The target is a bacterial DUF2384 domain-containing protein.

Target sequence: MNRNNVEDLATGPQGAGRGVDAQRHSGPAIRAFFRISEEWKLSVEEQLDLLGMESRSTFFNWKRAQNARLDRDQLERVSHVLGIYKALRILFPSVEQANAWVKKPNAAPLFEGQPALGRMREGIRGLFAVRSYLDAQRGGWA

Starting binder: SAIEIFKSTVEELKEEIGDPSELFDKVNNLFFGLIDNLTPEEKEEAMDILMDLFDEIKEEMEEEQ

Predicted structure:
Amino acid sequence: MNRNNVEDLATGPQGAGRGVDAQRHSGPAIRAFFRISEEWKLSVEEQLDLLGMESRSTFFNWKRAQNARLDRDQLERVSHVLGIYKALRILFPSVEQANAWVKKPNAAPLFEGQPALGRMREGIRGLFAVRSYLDAQRGGWA
Amino acid sequence: SAIEIFKSTVEELKEEIGDPSELFDKVNNLFFGLIDNLTPEEKEEAMDILMDLFDEIKEEMEEEQ
Repeated sequence: MNRNNVEDLATGPQGAGRGVDAQRHSGPAIRAFFRISEEWKLSVEEQLDLLGMESRSTFFNWKRAQNARLDRDQLERVSHVLGIYKALRILFPSVEQANAWVKKPNAAPLFEGQPALGRMREGIRGLFAVRSYLDAQRGGWA
Repeated sequence: SAIEIFKSTVEELKEEIGDPSELFDKVNNLFFGLIDNLTPEEKEEAMDILMDLFDEIKEEMEEEQ
């Protein structure tokens, strides 16, 4: 009697109950991202790259609604963006200098004379590398 | 001081808000409203609080997978 064992469960899995609660982490995360993006004066293309997304229409819907449905990768990307922003505001007394930094050419070996934003746009590994670089600048000094 | 206002307000919000995502949203807005009045050491302290809340969001999302 090797019928499909799904019938032995009688009911569907509990995992189907992903209502409003499943989406609530994404709203606060994307709002933080948009605020930082405004301060850094990022283009739409730069923001898409940082979020690892291709759909412009989805992006504009999120921006209009100030809400989103982020996957795990995107949530981690926002975490790194937050970390980069916070480290910059610690390292630079001037808000103008902190917010300009991601677009300024940088001679450090990680950046090879290009803006850090270029590394950040390459993917989550680039975001992590820039965050780690800045955290080393903060945490190494006592 | 701005850091003491930040920390006491976070404590009040934690008593009112059980949802880590809603809590992060409120605390993040508070942080941005006060950040210019914080010393570098105070920014780091407030940032640690904020990033801990964001880590709770990531943990919740992982458990929902």

All structures and binding outcomes here are computed predictions, not measurements.

## Design 1

Problem. In the binder's second helix, Phe32 rests against target Arg35 and Tyr85, and Ile35 against target Arg89. How does Phe32→Met/Ile35→Thr fare?

Solution. It brings a large predicted loss, so the starting binder remains the incumbent, the best design so far. No reliable bound arrangement emerges. Reduced hydrophobic packing may be responsible, but neither swap can be blamed alone.

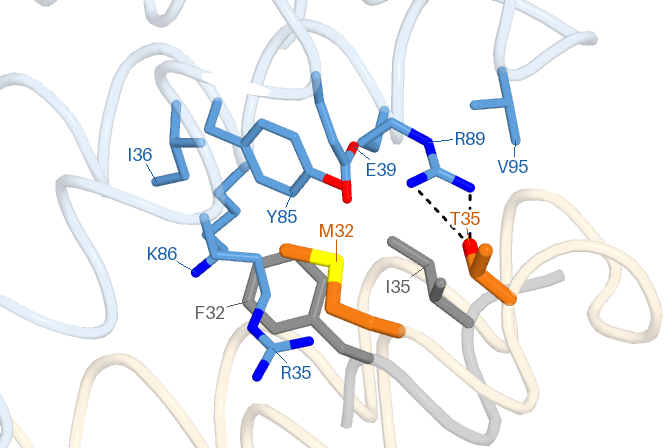
Phe32→Met/Ile35→Thr near target Arg35, Tyr85 and Arg89, with old side chains gray, new ones orange and target residues blue. In every panel, a dashed line is a polar contact in that particular model; only those that persist from model to model count as bonds in the text.

## Design 2

Problem. Binder Ile35 touches target Arg89. What does shortening it with Ile35→Val do?

Solution. A predicted gain makes this the incumbent. Val35 still touches Arg89, so the contacts offer no clear explanation; a compact hydrophobic group may simply fit better.

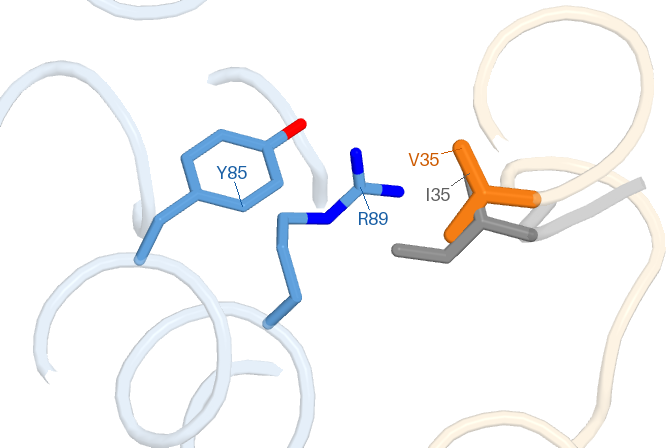
Ile35→Val beside target Tyr85 and Arg89.

## Design 3

Problem. Ile57, in the binder's third helix, lies against target His25. What follows from Ile57→Val?

Solution. The result is a predicted loss. Val57 keeps the His25 contact, but elsewhere binder Val35 and Lys43 lose contacts with target Arg89, and binder Lys58 nears the like-charged target Arg131. The shorter side chain may let the binder settle differently.

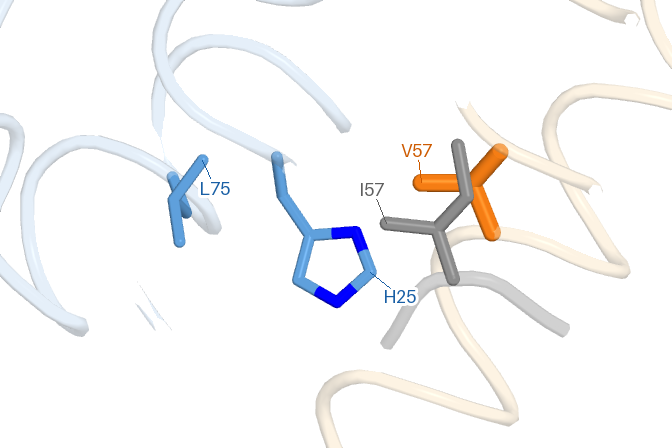
Ile57→Val with target His25 and Leu75.

## Design 4

Problem. The incumbent's Val35 meets target Arg89. How does Val35→Leu compare?

Solution. Valine stays, since leucine gives a predicted loss. Leu35 reaches target Tyr85 as well as Arg89, while binder Lys58 leaves target Leu75. Extra bulk here may disturb the fit elsewhere.

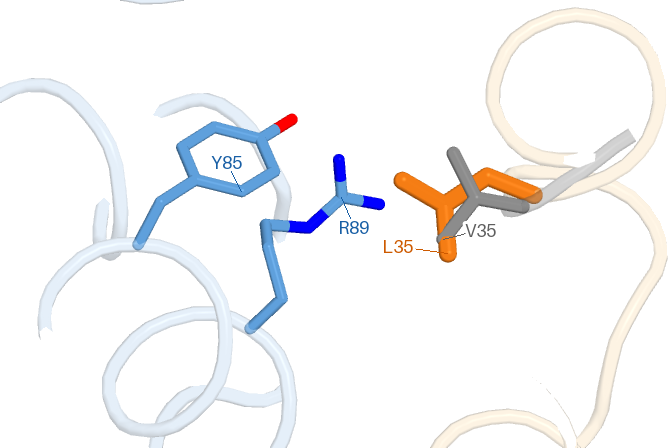
Val35→Leu next to target Tyr85 and Arg89.

## Design 5

Problem. Asn28, in the binder's second helix, only grazes target Ala32. What comes of Asn28→Phe?

Solution. The predicted gain is large, and Phe28 joins the incumbent. Its ring lies against target Ala32 and Arg35, probably burying nonpolar surface that the small, polar amide leaves uncovered.

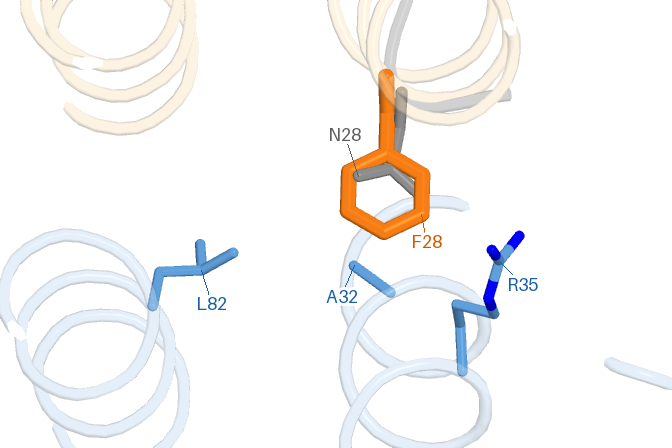
Asn28→Phe among target Ala32, Arg35 and Leu82.

## Design 6

Problem. Binder Phe32 contacts target Arg35, Glu39 and Tyr85. What happens when Phe32→Tyr adds a hydroxyl?

Solution. A predicted loss follows. Tyr32 keeps Arg35 and hydrogen-bonds to Glu39 but leaves Tyr85, and binder Glu60 and Glu64 lose their salt bridges to target Arg24. Accommodating the hydroxyl seems to cost more than its bond returns.

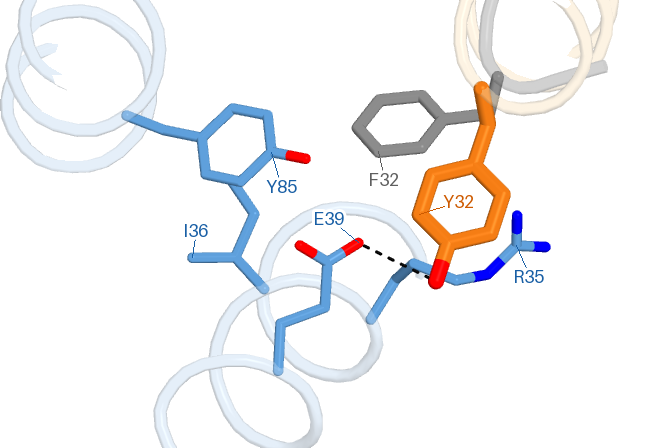
Phe32→Tyr with target Arg35, Glu39 and Tyr85.

## Design 7

Problem. Asp48, in the binder's third helix, forms a salt bridge with target Lys86. How does Asp48→Met fare?

Solution. It suffers a large predicted loss. Met48 hardly reaches Lys86, and the bridge from binder Glu64 to target Arg24 also goes. The lysine probably needs a negative partner, which methionine cannot supply.

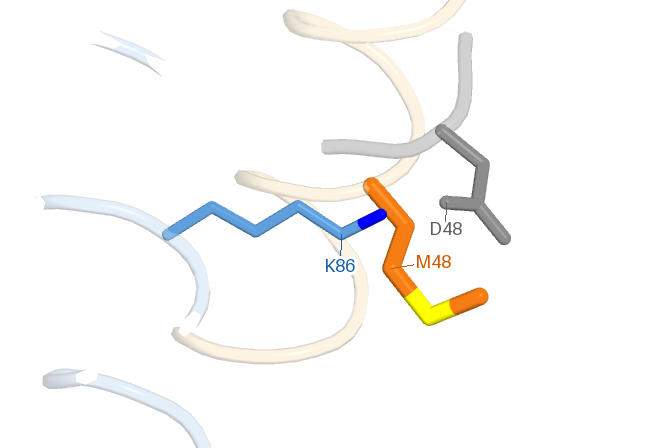
Asp48→Met beside target Lys86.

## Design 8

Problem. Glu60, late in the binder's third helix, pairs with target Arg24 and touches His25. What does Glu60→Val do?

Solution. Predicted binding is about unchanged, and the incumbent stands. Val60 keeps the His25 contact without the salt bridge, which may be dispensable because other acidic binder residues lie near Arg24.

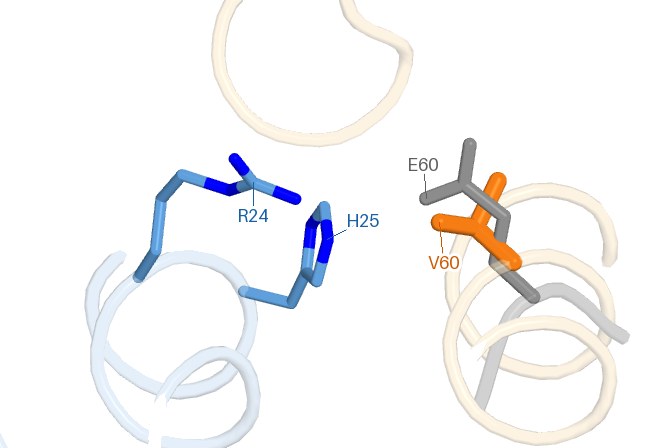
Glu60→Val near target Arg24 and His25.

## Design 9

Problem. Binder Phe28 covers target Ala32 and Arg35, while Pro40, in the binder's third helix, just brushes target Ile90. What is the effect of Phe28→Asn/Pro40→Val?

Solution. Together they give a predicted loss. Asn28 scarcely meets Ala32, and Val40 only brushes Ile90. Design 5 suggests that removing the ring is the cause, though valine's own effect is unknown.

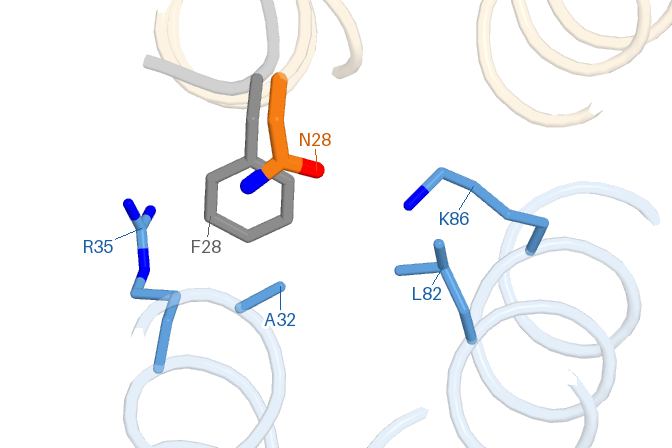
Phe28→Asn with target Ala32, Arg35 and Leu82.

## Design 10

Problem. Ser21, in the binder's second helix, hydrogen-bonds to target His25. How does Ser21→Phe compare?

Solution. The swap produces a large predicted loss. Phe21 leans on His25 without the hydrogen bond, and other packing disappears, including binder Phe24 against target Leu82. This spot likely suits a small polar group better than a bulky ring.

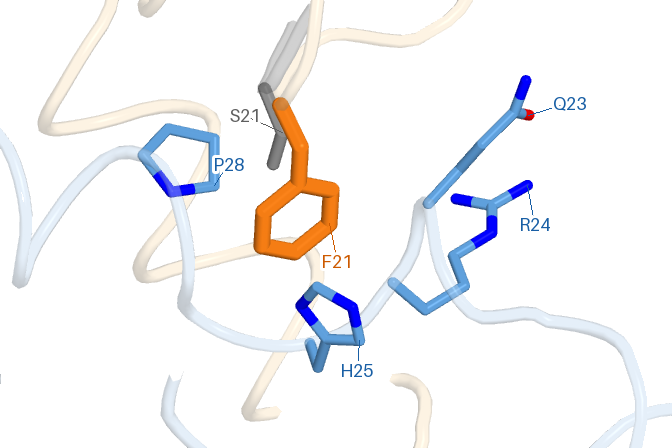
Ser21→Phe near target Arg24, His25 and Pro28.

## Design 11

Problem. At opposite ends of the binder's third helix, Lys43 lies against the like-charged target Arg89, and Met61 against target Arg72 and Leu75. What comes of Lys43→Arg/Met61→Phe?

Solution. Both swaps enter the incumbent with a predicted gain. Arg43, still close to Arg89's positive charge, hydrogen-bonds to its backbone. Phe61 adds target Asp71 to methionine's contacts, and binder Pro40 settles against target Ile90. Either the hydrogen bond or the broader packing could be responsible.

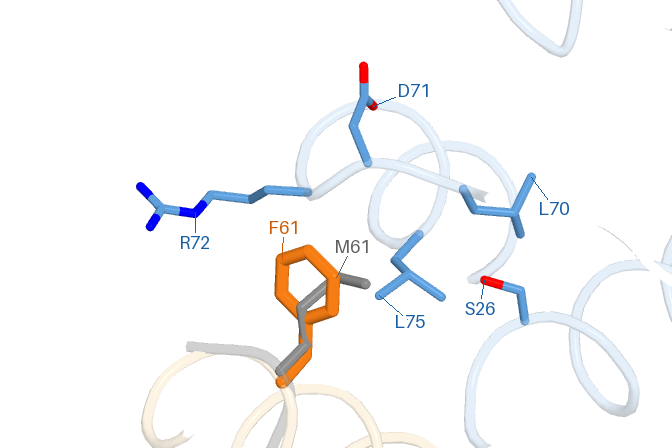
Met61→Phe among target Asp71, Arg72 and Leu75.

## Design 12

Problem. Met47, in the binder's third helix, rests on target Lys86. What does Met47→Lys do?

Solution. There is a large predicted loss, and the binder cannot be placed with confidence. Repulsion from Lys86 and the cost of burying a charge are plausible reasons.

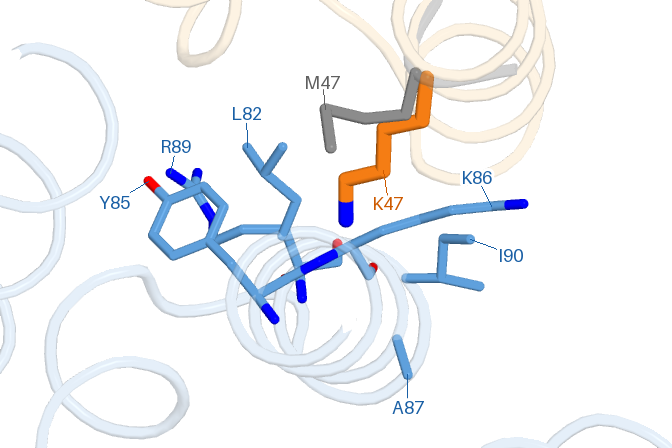
Met47→Lys, overlaid on the incumbent's pose, near target Lys86, Arg89 and Ile90.

## Design 13

Problem. Binder Glu60 still forms a salt bridge with target Arg24. How does Glu60→Leu fare?

Solution. The prediction stays about level, so Glu60 remains. Leu60 trades the bridge for contact with target His25. As with valine, the charge here appears optional.

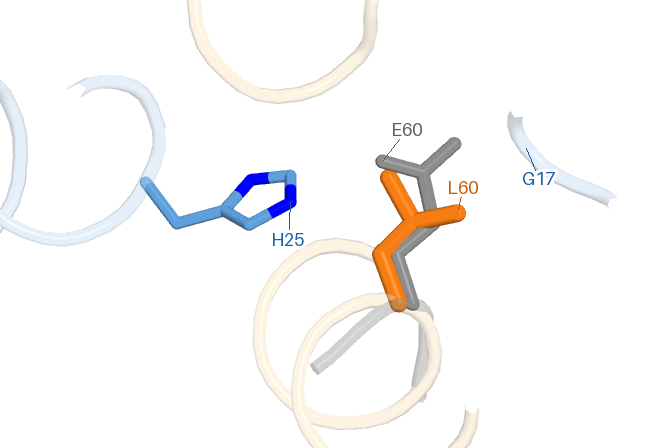
Glu60→Leu near target Gly17 and His25, with the old binder overlaid on the new pose.

## Design 14

Problem. Binder Val35 now only skims target Arg89, and binder Ile57 touches target His25. What follows from Val35→Leu/Ile57→Val?

Solution. The pair yields a predicted loss, as each swap does separately. Leu35 presses on Arg89 and Val57 retains His25, but binder Asp36 loses its salt bridge to Arg89, and binder Pro40 leaves target Ile90. Leucine may crowd that region, though the swaps' shares cannot be separated here.

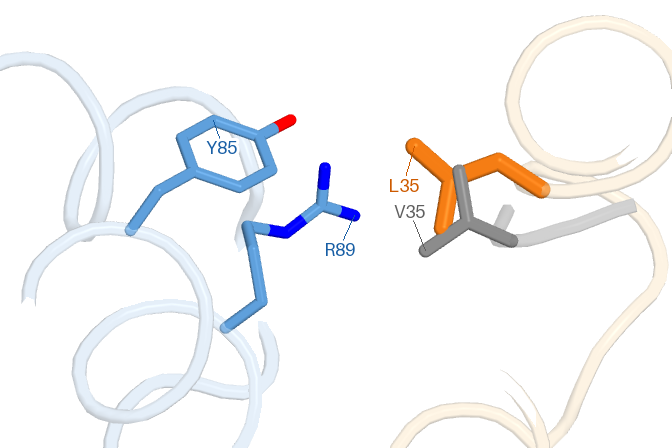
Val35→Leu beside target Tyr85 and Arg89.

## Design 15

Problem. Asp19, in a binder loop, pairs with target Arg24. What is the effect of Asp19→Tyr?

Solution. Little changes in predicted binding, and the incumbent holds. Tyr19 lies against Arg24, while binder Lys58 loses a hydrogen bond to target Ser79. Ring packing may roughly offset the lost polar contacts.

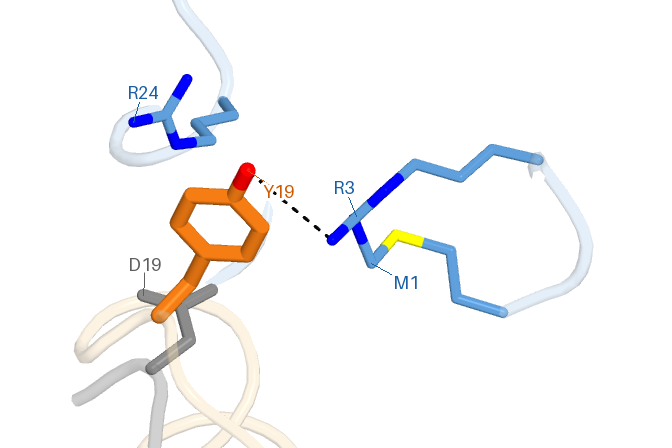
Asp19→Tyr with target Met1, Arg3 and Arg24.

## Design 16

Problem. Binder Met47 contacts target Lys86. How does Met47→Tyr compare?

Solution. It shows a predicted loss. Tyr47 touches target Leu82, Tyr85 and Lys86 and hydrogen-bonds to the Leu82 backbone, so its contacts do not explain the result. With lysine also disfavored, the site may prefer a flexible, nonpolar chain.

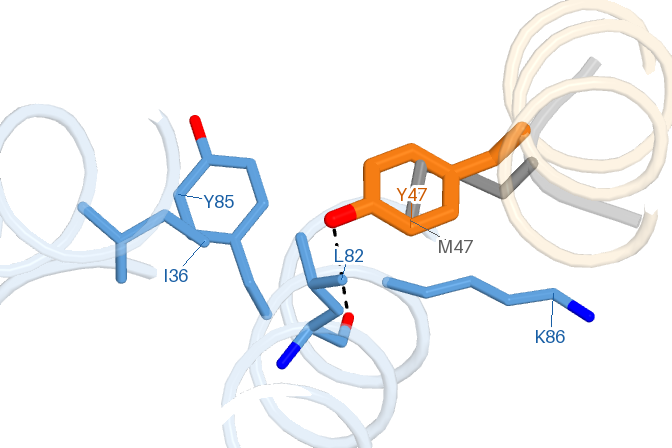
Met47→Tyr among target Leu82, Tyr85 and Lys86.

## Design 17

Problem. Phe54, in the binder's third helix, nestles among target Ala29, Leu75, Val78, Ser79 and Leu82. What does Phe54→Met do?

Solution. The outcome is a predicted near tie, and Phe54 is kept. Met54 touches only Ser79 and Leu82, but neighbors may compensate: binder Met47 reaches target Leu82, and binder Ile57 and Lys58 reach target Leu75.

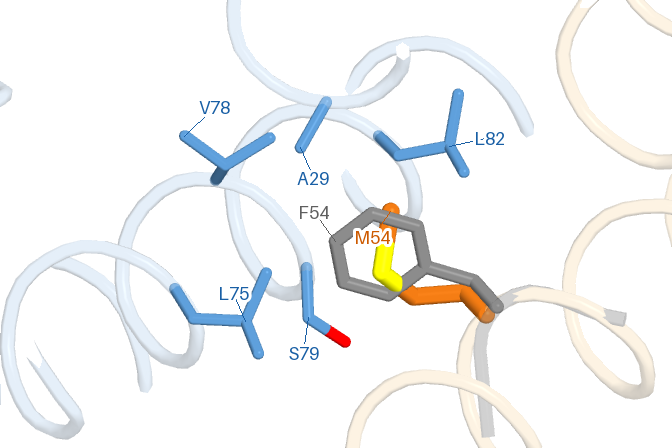
Phe54→Met with target Ala29, Leu75, Val78, Ser79 and Leu82.

## Design 18

Problem. Glu64, near the binder's C-terminus, forms a salt bridge with target Arg24. What comes of Glu64→Thr?

Solution. No clear predicted change results, leaving the incumbent in place. Thr64 makes only glancing contact with target Asp21 and His25. The bridge is perhaps redundant, with binder Asp19 and Glu60 available to Arg24.

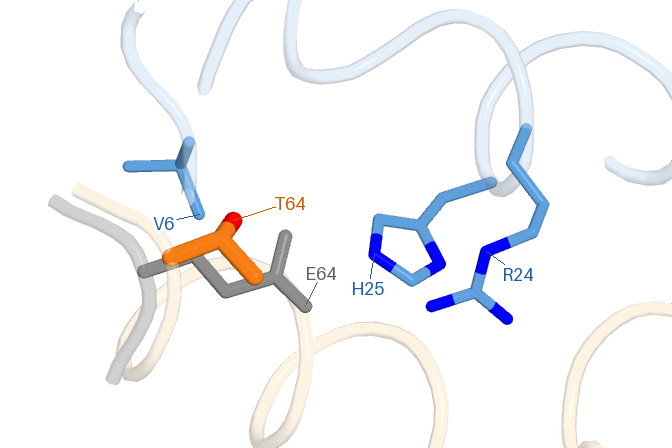
Glu64→Thr near target Val6, Arg24 and His25.

## Design 19

Problem. Binder Phe54 spans target Ala29, Leu75, Val78, Ser79 and Leu82. How does Phe54→Leu fare?

Solution. This swap is a predicted loss. Leu54 retains only Ser79, although binder Met47 gains target Leu82 and binder Lys58 gains target Leu75. Branched leucine probably lacks the reach of phenylalanine or flexible methionine.

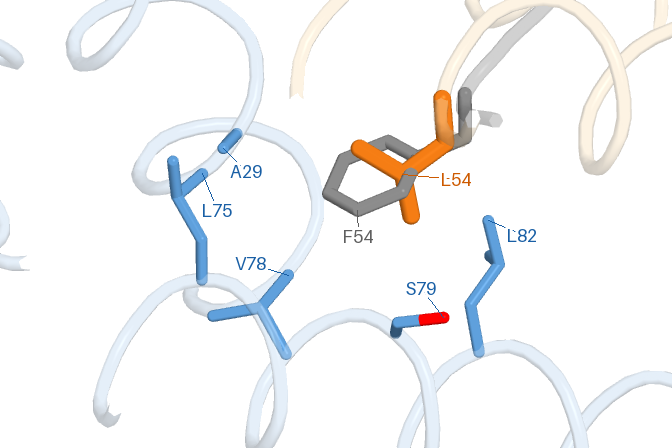
Phe54→Leu with target Ala29, Leu75, Val78, Ser79 and Leu82.

## What the target wants

The best design overall is Design 11, which carries Asn28→Phe/Ile35→Val/Lys43→Arg/Met61→Phe. It shows a large predicted gain over the start, with a confidently modelled interface.

Final binder: SAIEIFKSTVEELKEEIGDPSELFDKVFNLFFGLVDNLTPEEREEAMDILMDLFDEIKEEFEEEQ

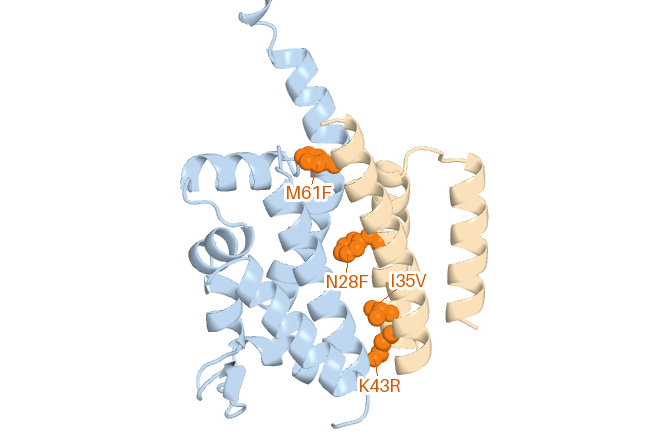
The final complex, with the target pale blue, the binder pale orange and side chains that differ from the start as orange spheres.

The predictions favor a hydrophobic face across the binder's second and third helices. Binder Phe24, Phe28 and Phe32 together cover target Ala32, Arg35, Leu82 and Tyr85, with Phe28 the clearest single improvement. Binder position 54 suits phenylalanine or methionine, 47 methionine, 57 isoleucine and 35 the compact valine. Arg43 and Phe61 are favored as a pair.

Among polar binder residues, the predictions favor keeping a small Ser21 beside target His25 and an acidic Asp48 opposite target Lys86. The salt bridges from binder positions 19, 60 and 64 to target Arg24 each appear expendable when removed singly.

The binder choices to avoid, by these predictions, are phenylalanine at 21, tyrosine at 32, leucine at 35 or 54, lysine or tyrosine at 47, methionine at 48 and valine at 57. A side chain that fits its site and preserves neighboring contacts seems to matter more than one that merely adds a contact or hydrogen bond.